Changing a minibinder against an ACT domain-containing protein

The binder covers a surface made of an exposed beta-strand edge, the helix beside it, and the adjoining sheet face and loops. The target is an ACT domain-containing protein from Planctomycetota, and the sequence here may be just one domain of it.

Target: MEVVRVPEFSIYLADRPGELAGVLEALAAAGAKVTALSVVETVNGVDRKGLVRLIGEPAEAIRRVCESVADTGAGPVSESEVLVVSLGEHPGRFREVAVRLADERVNVRYLYQCPSMMGEGARFVLRVEDPAKAEEIVRDLTLPASGTETGLGGAAGAA

Starting minibinder: MRPMLVLVKNGVITIELAPDRPYTKEEGRLVLRVAEILKKSYGEDNKVVLPKPLREFIEKHVN

Co-folded model of the target and the binder:
Amino acid sequence: MEVVRVPEFSIYLADRPGELAGVLEALAAAGAKVTALSVVETVNGVDRKGLVRLIGEPAEAIRRVCESVADTGAGPVSESEVLVVSLGEHPGRFREVAVRLADERVNVRYLYQCPSMMGEGARFVLRVEDPAKAEEIVRDLTLPASGTETGLGGAAGAA
Amino acid sequence: MRPMLVLVKNGVITIELAPDRPYTKEEGRLVLRVAEILKKSYGEDNKVVLPKPLREFIEKHVN
Repeated sequence: MEVVRVPEFSIYLADRPGELAGVLEALAAAGAKVTALSVVETVNGVDRKGLVRLIGEPAEAIRRVCESVADTGAGPVSESEVLVVSLGEHPGRFREVAVRLADERVNVRYLYQCPSMMGEGARFVLRVEDPAKAEEIVRDLTLPASGTETGLGGAAGAA
Repeated sequence: MRPMLVLVKNGVITIELAPDRPYTKEEGRLVLRVAEILKKSYGEDNKVVLPKPLREFIEKHVN
């Protein structure tokens, strides 16, 4: 199980043909590479918008494109730190992650599962209120001693 | 717009749409366009993987 903290960029786009593709083209032209993307549908009265969440490299290039898109009337745009958690060969560990975050009172604002890949376990993106604390909690679960001992205790008293 | 998820890793571009309702041709075109942009960005040797229902819908209805 692995965890990293990375910037995630959020953009609200009008629900019109070509809006998402246009942003992705601008990112490519700026030399940015999108590694993960989530689009969720939002409804704002009669106006539908897509909330697009992006992870990729380099963050500076993505930031520049997002600012340019906001200048053309899209938006709002935001940048937040998120956790990318890869479970590897331990698919049950996500429940343990969720329990530990709740026990430590770390609020999860949202999460989404990335598409599954052959030979890879589940990969999740988590938006939490305290990314540094959450990363520490997840890293503690990846340690062999912690994972072994906690797993036995967790099975006995799991929520 | 229908919820969409994309991951690019290890030479594979994976695109999913929420399977909660029938796909539309417009949605299929968007998936193909997104795949095209990402292949140009990462290189043509990257493989695009779609869930079977989505792939079959596109092959039959969007071509």

Everything I say about structures and binding comes from computed predictions, with nothing measured.

At the start, Met4, Val6 and Val8 in the binder's first strand form backbone hydrogen bonds with target Val39, Leu37 and Thr35, respectively. The binder's first helix lays Val34 and Ile37 against the target helix around Leu24, while its second strand meets target Pro115 and Met117. Each step changes the best design so far, and a change is carried forward only if it improves on that design.

1. After V6Y, the predicted interface is much less stable. Binder Val6 sits in the middle of the paired strand, both hydrogen-bonding to target Leu37 and resting against it. With tyrosine, no reliable bound arrangement emerges. My inference is that the ring is too large for a spot where two backbones must stay close.

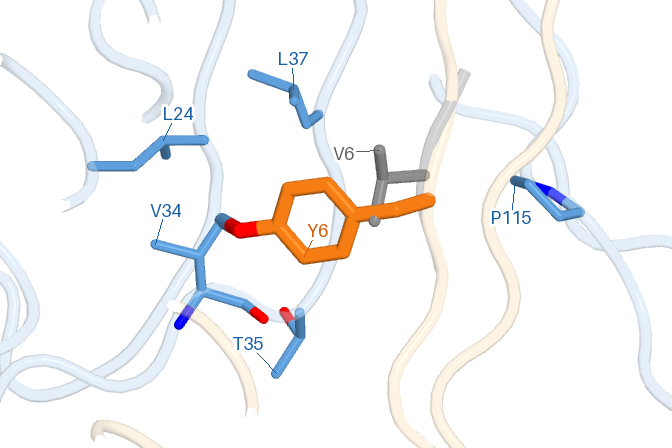
V6Y, with the old side chain in gray, the new one in orange, and target Leu24, Val34, Thr35, Leu37 and Pro115 in blue. The close-ups each come from a single predicted structure, whose polar contacts are dashed; the text follows the consensus of the predictions, so the two can differ.

2. Binding is modelled for V8F, which hurts it badly. Binder Val8 pairs with target Thr35 through its backbone, and the phenylalanine version cannot be placed with confidence. Valine favors strand geometry and takes little room, so the extra bulk may disturb this end of the pairing.

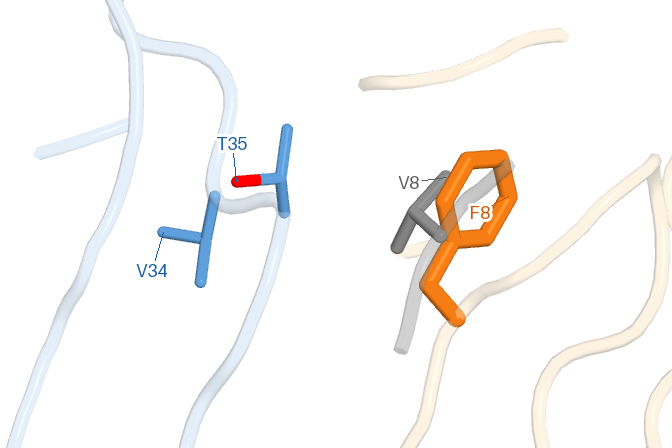
V8F beside target Val34 and Thr35.

3. The way I read the prediction, P3W is a large loss for binding. Binder Pro3, just before the first strand, only grazes target Val39 and Glu41. Tryptophan leans on target Val40, and binder Leu30 gains a contact with target Pro17. These added contacts don't explain the loss.

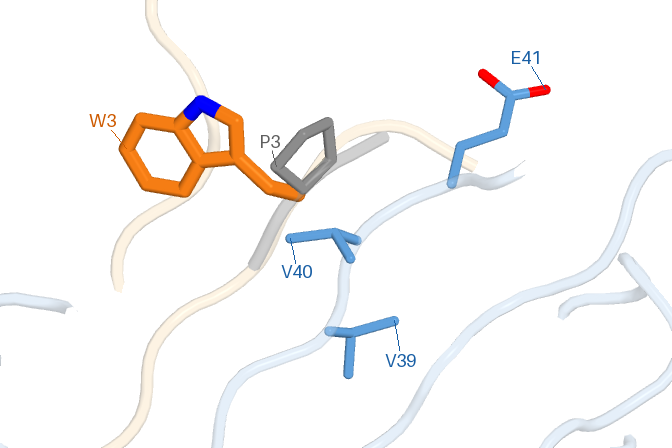
P3W with target Val39, Val40 and Glu41.

4. M4F leaves the binder's predicted hold on the target far looser. Binder Met4 pairs with the backbone of target Val39 and nestles against Leu20, Leu37 and Val39. Phenylalanine is also hydrophobic but yields no trustworthy complex, perhaps because a rigid ring cannot follow this patch as a flexible chain can.

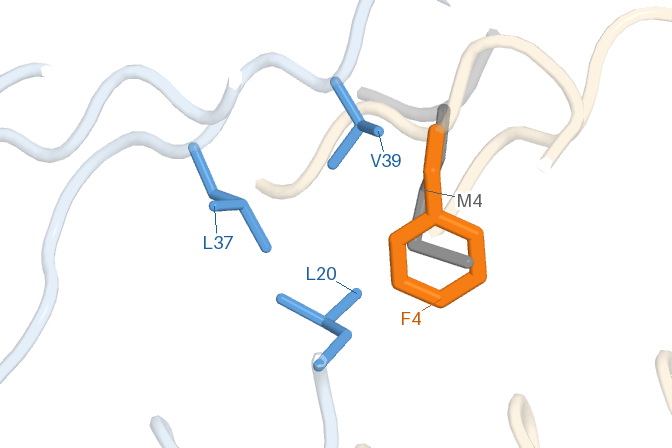
M4F with target Leu20, Leu37 and Val39.

5. Relative to the best design so far, L30F is predicted to make a much poorer binder. Leu30, in the binder's first helix, has no consistent target contact at this stage, and the variant has no dependable placement. No lost Leu30 contact accounts for this, though crowding by the ring is possible.

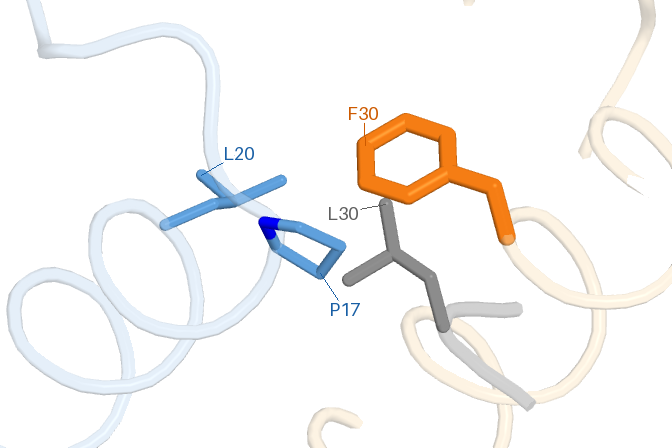
L30F with target Pro17 and Leu20.

6. The N10I substitution sharply reduces predicted affinity. Binder Asn10 lies in the loop between the first two strands and just brushes target Glu120. With isoleucine, the binding mode is uncertain. Asparagine can adopt turn conformations that isoleucine disfavors, so the damage may lie within the binder.

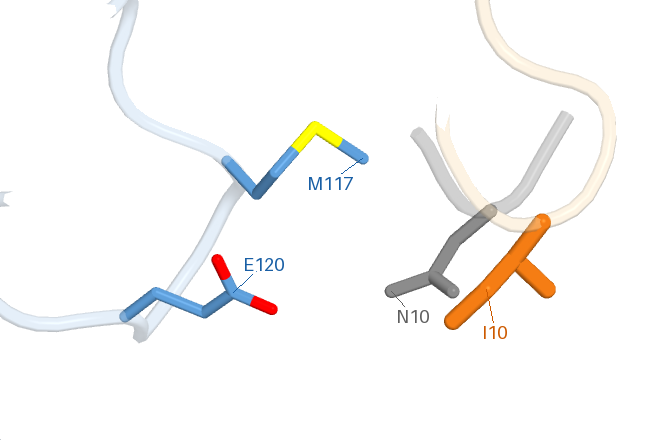
N10I with target Met117 and Glu120.

7. With R21L, the modelled interface is far less stable. Arg21, in a binder loop, forms a salt bridge with target Glu41, and the leucine variant finds no convincing position. Leucine has neither the charge nor the reach for that pairing, which plausibly explains the drop.

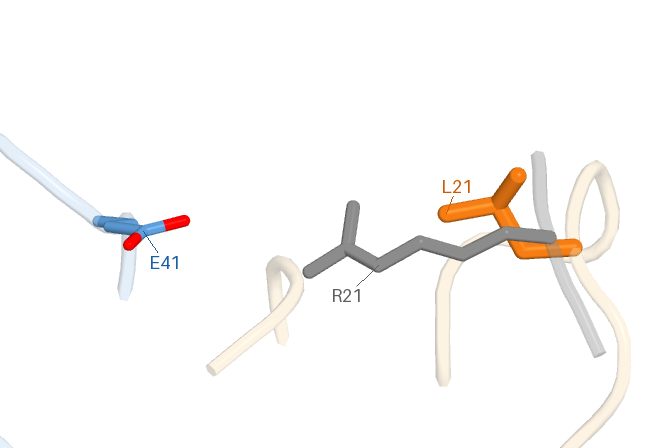
R21L with target Glu41.

8. The prediction for K9Y shows it hurting binding severely. Binder Lys9 ends the first strand, forming a salt bridge with target Glu120 while lying against the like-charged Arg123. Tyrosine gives no well-defined complex. Any relief from repulsion seems outweighed by the lost charge pairing or the added bulk.

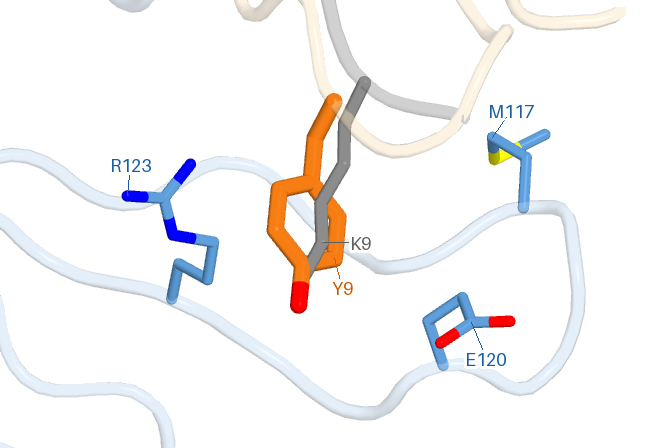
K9Y with target Met117, Glu120 and Arg123.

9. As I see it, E16N is a heavy loss for predicted binding. Glu16, on the binder's second strand, rests on target Pro115, whereas the asparagine version cannot be positioned reliably. It is both shorter and uncharged, and I can't tell which matters.

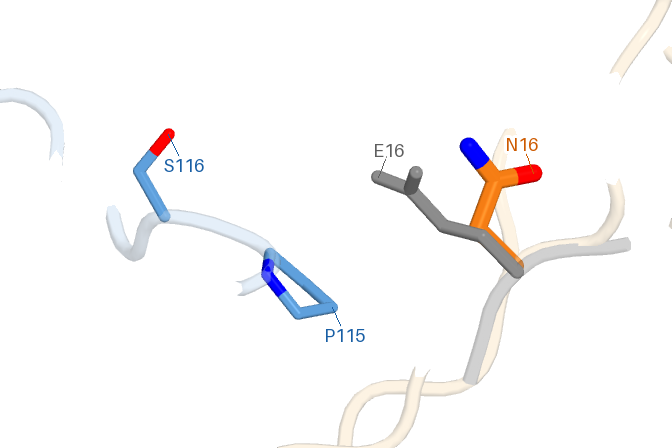
E16N with target Pro115 and Ser116.

10. K9G leaves the modelled hold looser. Glycine gives up the lysine's contacts with target Glu120 and Arg123. Binder Leu7 picks up target Ala36, but binder Met4 loses its packing against target Leu20 and Leu37, and binder Leu5 loses target Pro115. Together with K9Y, this suggests that lysine helps seat the strand.

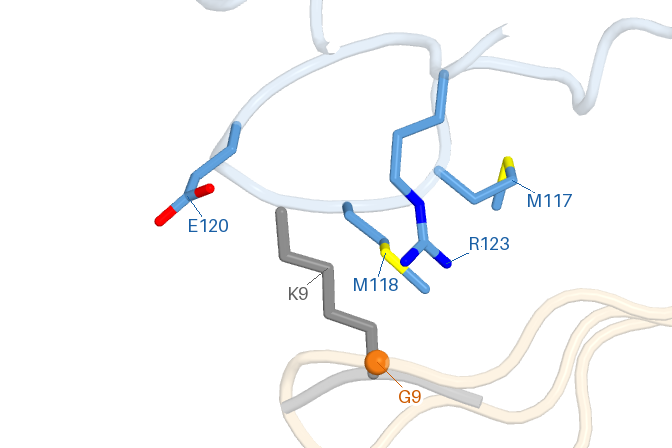
K9G with target Met117, Met118, Glu120 and Arg123.

11. Compared with the best design so far, N10Y makes a much poorer binder in the prediction. The light touch of binder Asn10 on target Glu120 gives way to an unresolved binding mode. Two differently shaped replacements now fare badly, which fits a role for asparagine in shaping the turn.

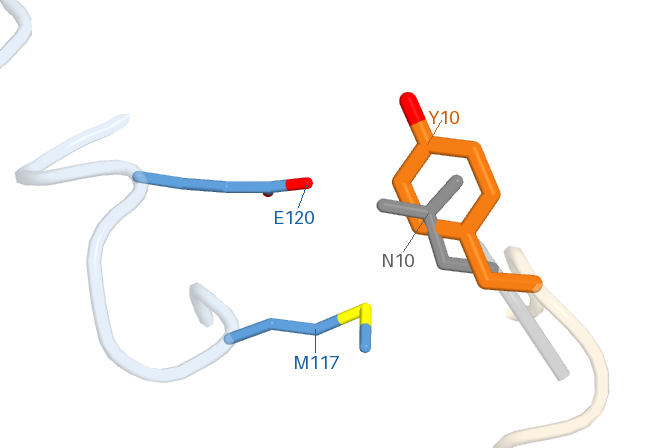
N10Y with target Met117 and Glu120.

12. The L5E substitution enhances predicted affinity. Leu5, in the binder's paired strand, touches target Ser38, Tyr112 and Pro115. Glutamate drops the Tyr112 contact, keeps the other two, and adds a hydrogen bond to Ser38. Its carbon stem probably supplies the packing while its carboxylate gives the serine a polar partner. L5E is carried forward.

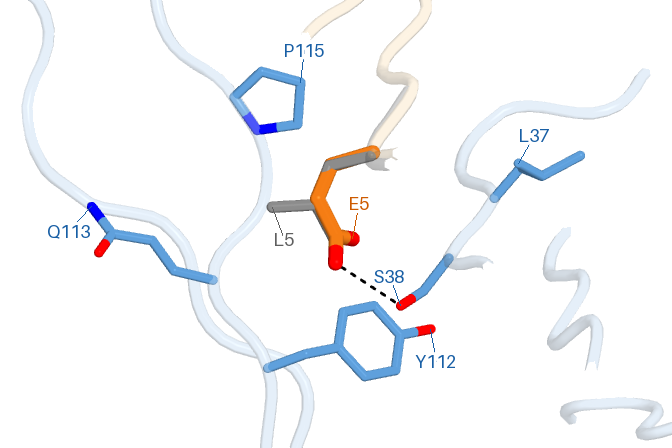
L5E with target Leu37, Ser38, Tyr112, Gln113 and Pro115.

13. After L7F, the interface is predicted to be less stable. Binder Leu7, on the same strand, lies against target Cys114, Pro115 and Arg123, while phenylalanine meets Ala36, Tyr112, Gln113 and Cys114. Binder Asn10 gains a hydrogen bond to target Glu120, but binder Glu5 loses its bond to Ser38, and both Glu5 and binder Thr14 come off target Pro115. The ring appears to fit at its neighbors' expense.

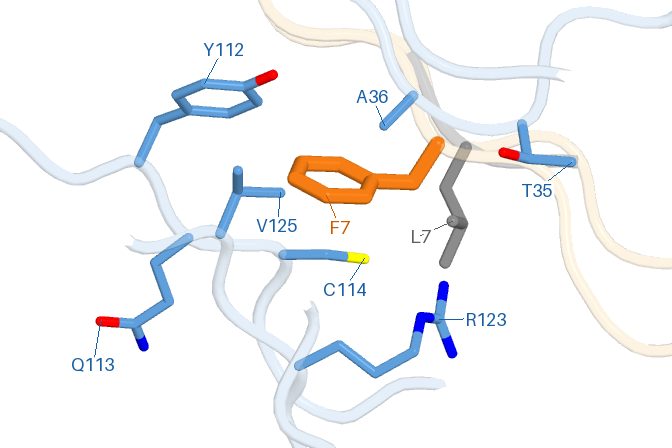
L7F with target Ala36, Tyr112, Gln113, Cys114 and Arg123.

14. Binding is computed for M1F, which hurts it. Met1, at the binder's tip, touches target Val39 and Gly50 and makes a backbone hydrogen bond to Asp15. Phenylalanine keeps these and adds packing against target Leu13, Ala14 and Asp15. However, target Glu41 loses both its contact with binder Pro3 and its salt bridge with binder Arg21, which may cost more than the ring gains.

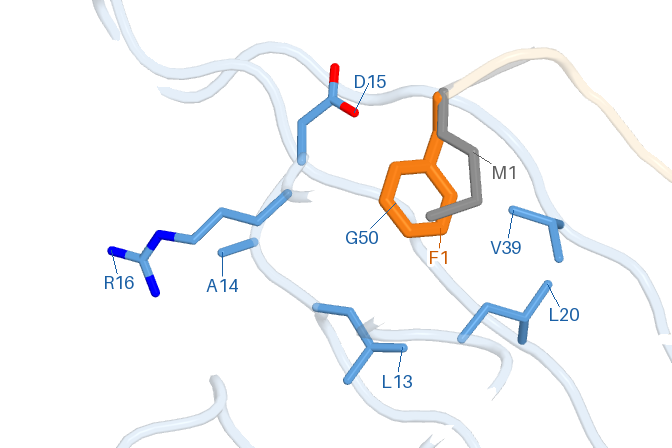
M1F with target Leu13, Ala14, Asp15, Val39 and Gly50.

15. To my eye, M4I is a major loss for modelled binding. Where binder Met4 fits against target Leu20, Leu37 and Val39, isoleucine produces no credible complex. With both a ring and a branched chain faring badly, I infer that this patch prefers methionine's slim, flexible shape.

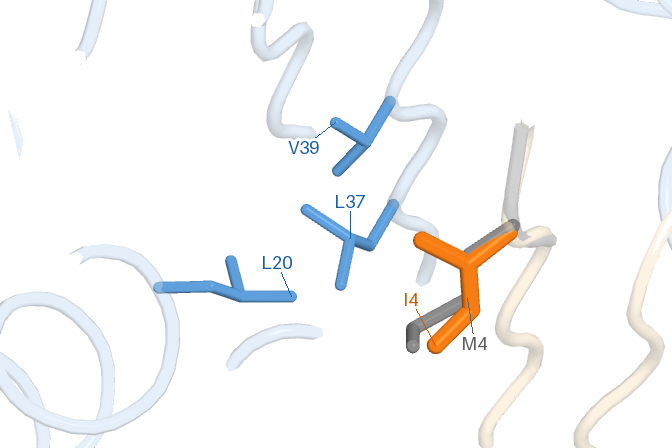
M4I with target Leu20, Leu37 and Val39.

16. M1L leaves the expected hold looser. At the binder's tip, leucine keeps the backbone hydrogen bond to target Asp15 and the packing against Val39 and Gly50. The contacts therefore don't explain the loss.

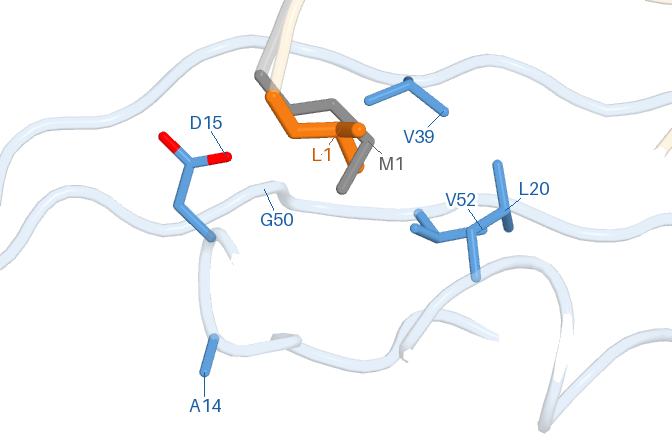
M1L with target Ala14, Asp15, Leu20, Val39, Gly50 and Val52.

17. Relative to the best design so far, Y42H is predicted to make a better binder. Tyr42, in the binder's first helix, rests on target Lys33 and Val34 and hydrogen-bonds to that valine's backbone. Histidine keeps the bond and the Lys33 contact but sheds the Val34 packing. Meanwhile, binder Val8 settles against target Thr35, and binder Met1 against target Asp15. The smaller ring may let the strand sit closer. Y42H is carried forward alongside L5E.

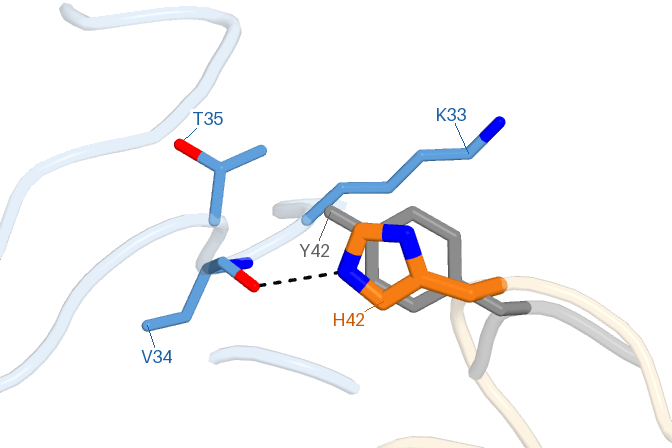
Y42H with target Lys33, Val34 and Thr35.

18. The P3S substitution is about neutral for predicted affinity. Binder Pro3 now rests on target Glu41, and serine instead hydrogen-bonds to that residue's backbone. Binder Met1 trades packing on target Asp15 for Leu20, and binder Met4 loses target Leu37. Gains and losses seem to cancel, and proline stays.

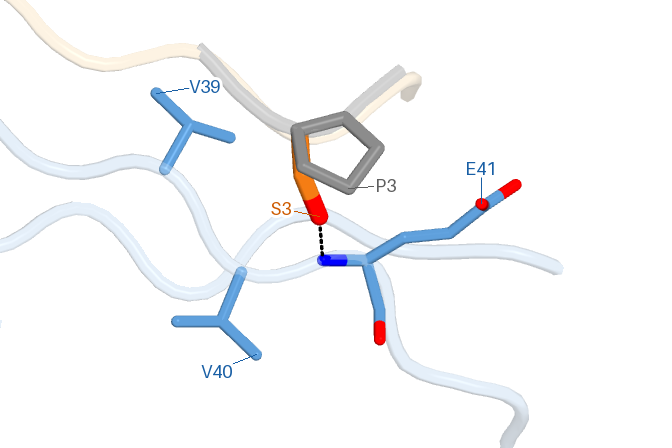
P3S with target Val39, Val40 and Glu41.

The best design overall is L5E+Y42H. It is predicted to bind far better than the start, and its interface is modelled with confidence.

Final sequence: MRPMEVLVKNGVITIELAPDRPYTKEEGRLVLRVAEILKKSHGEDNKVVLPKPLREFIEKHVN

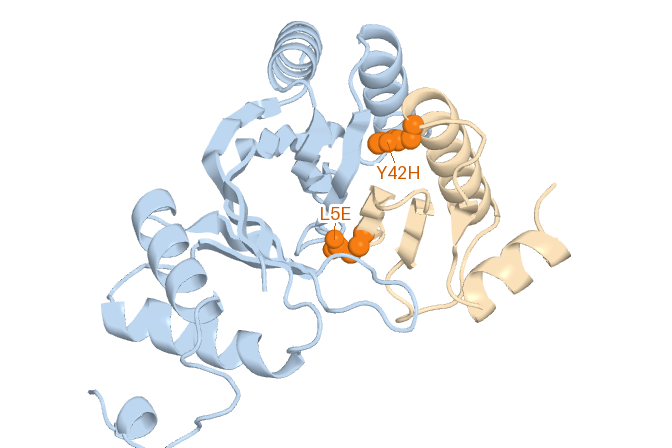
The final complex, with the target in pale blue, the binder in pale orange, and the side chains changed by L5E+Y42H as orange spheres.

For this target, the predictions favor a binder strand paired along target Thr35 to Val39. That strand does best with flexible methionine at position 4, compact valines at 6 and 8, leucine at 7, and a glutamate at 5 that can hydrogen-bond to target Ser38. On the binder's helix, the predictions favor histidine over tyrosine at 42, bonded to the backbone of target Val34. Binder Val34 and Ile37 cover target Leu24, and binder Arg33 pairs with target Glu25, though no step tests those three positions.

Around the edges, the predictions favor keeping binder Arg21 opposite target Glu41, along with binder Met1, Asn10, Glu16 and a small residue at 3. They also favor binder Lys9, although its salt bridge is absent from the final model. They disfavor aromatic rings at binder positions 1, 3, 4, 6 to 10 and 30, and isoleucine at 4 or 10. Be wary of extra packing that comes at the price of an existing hydrogen bond or salt bridge.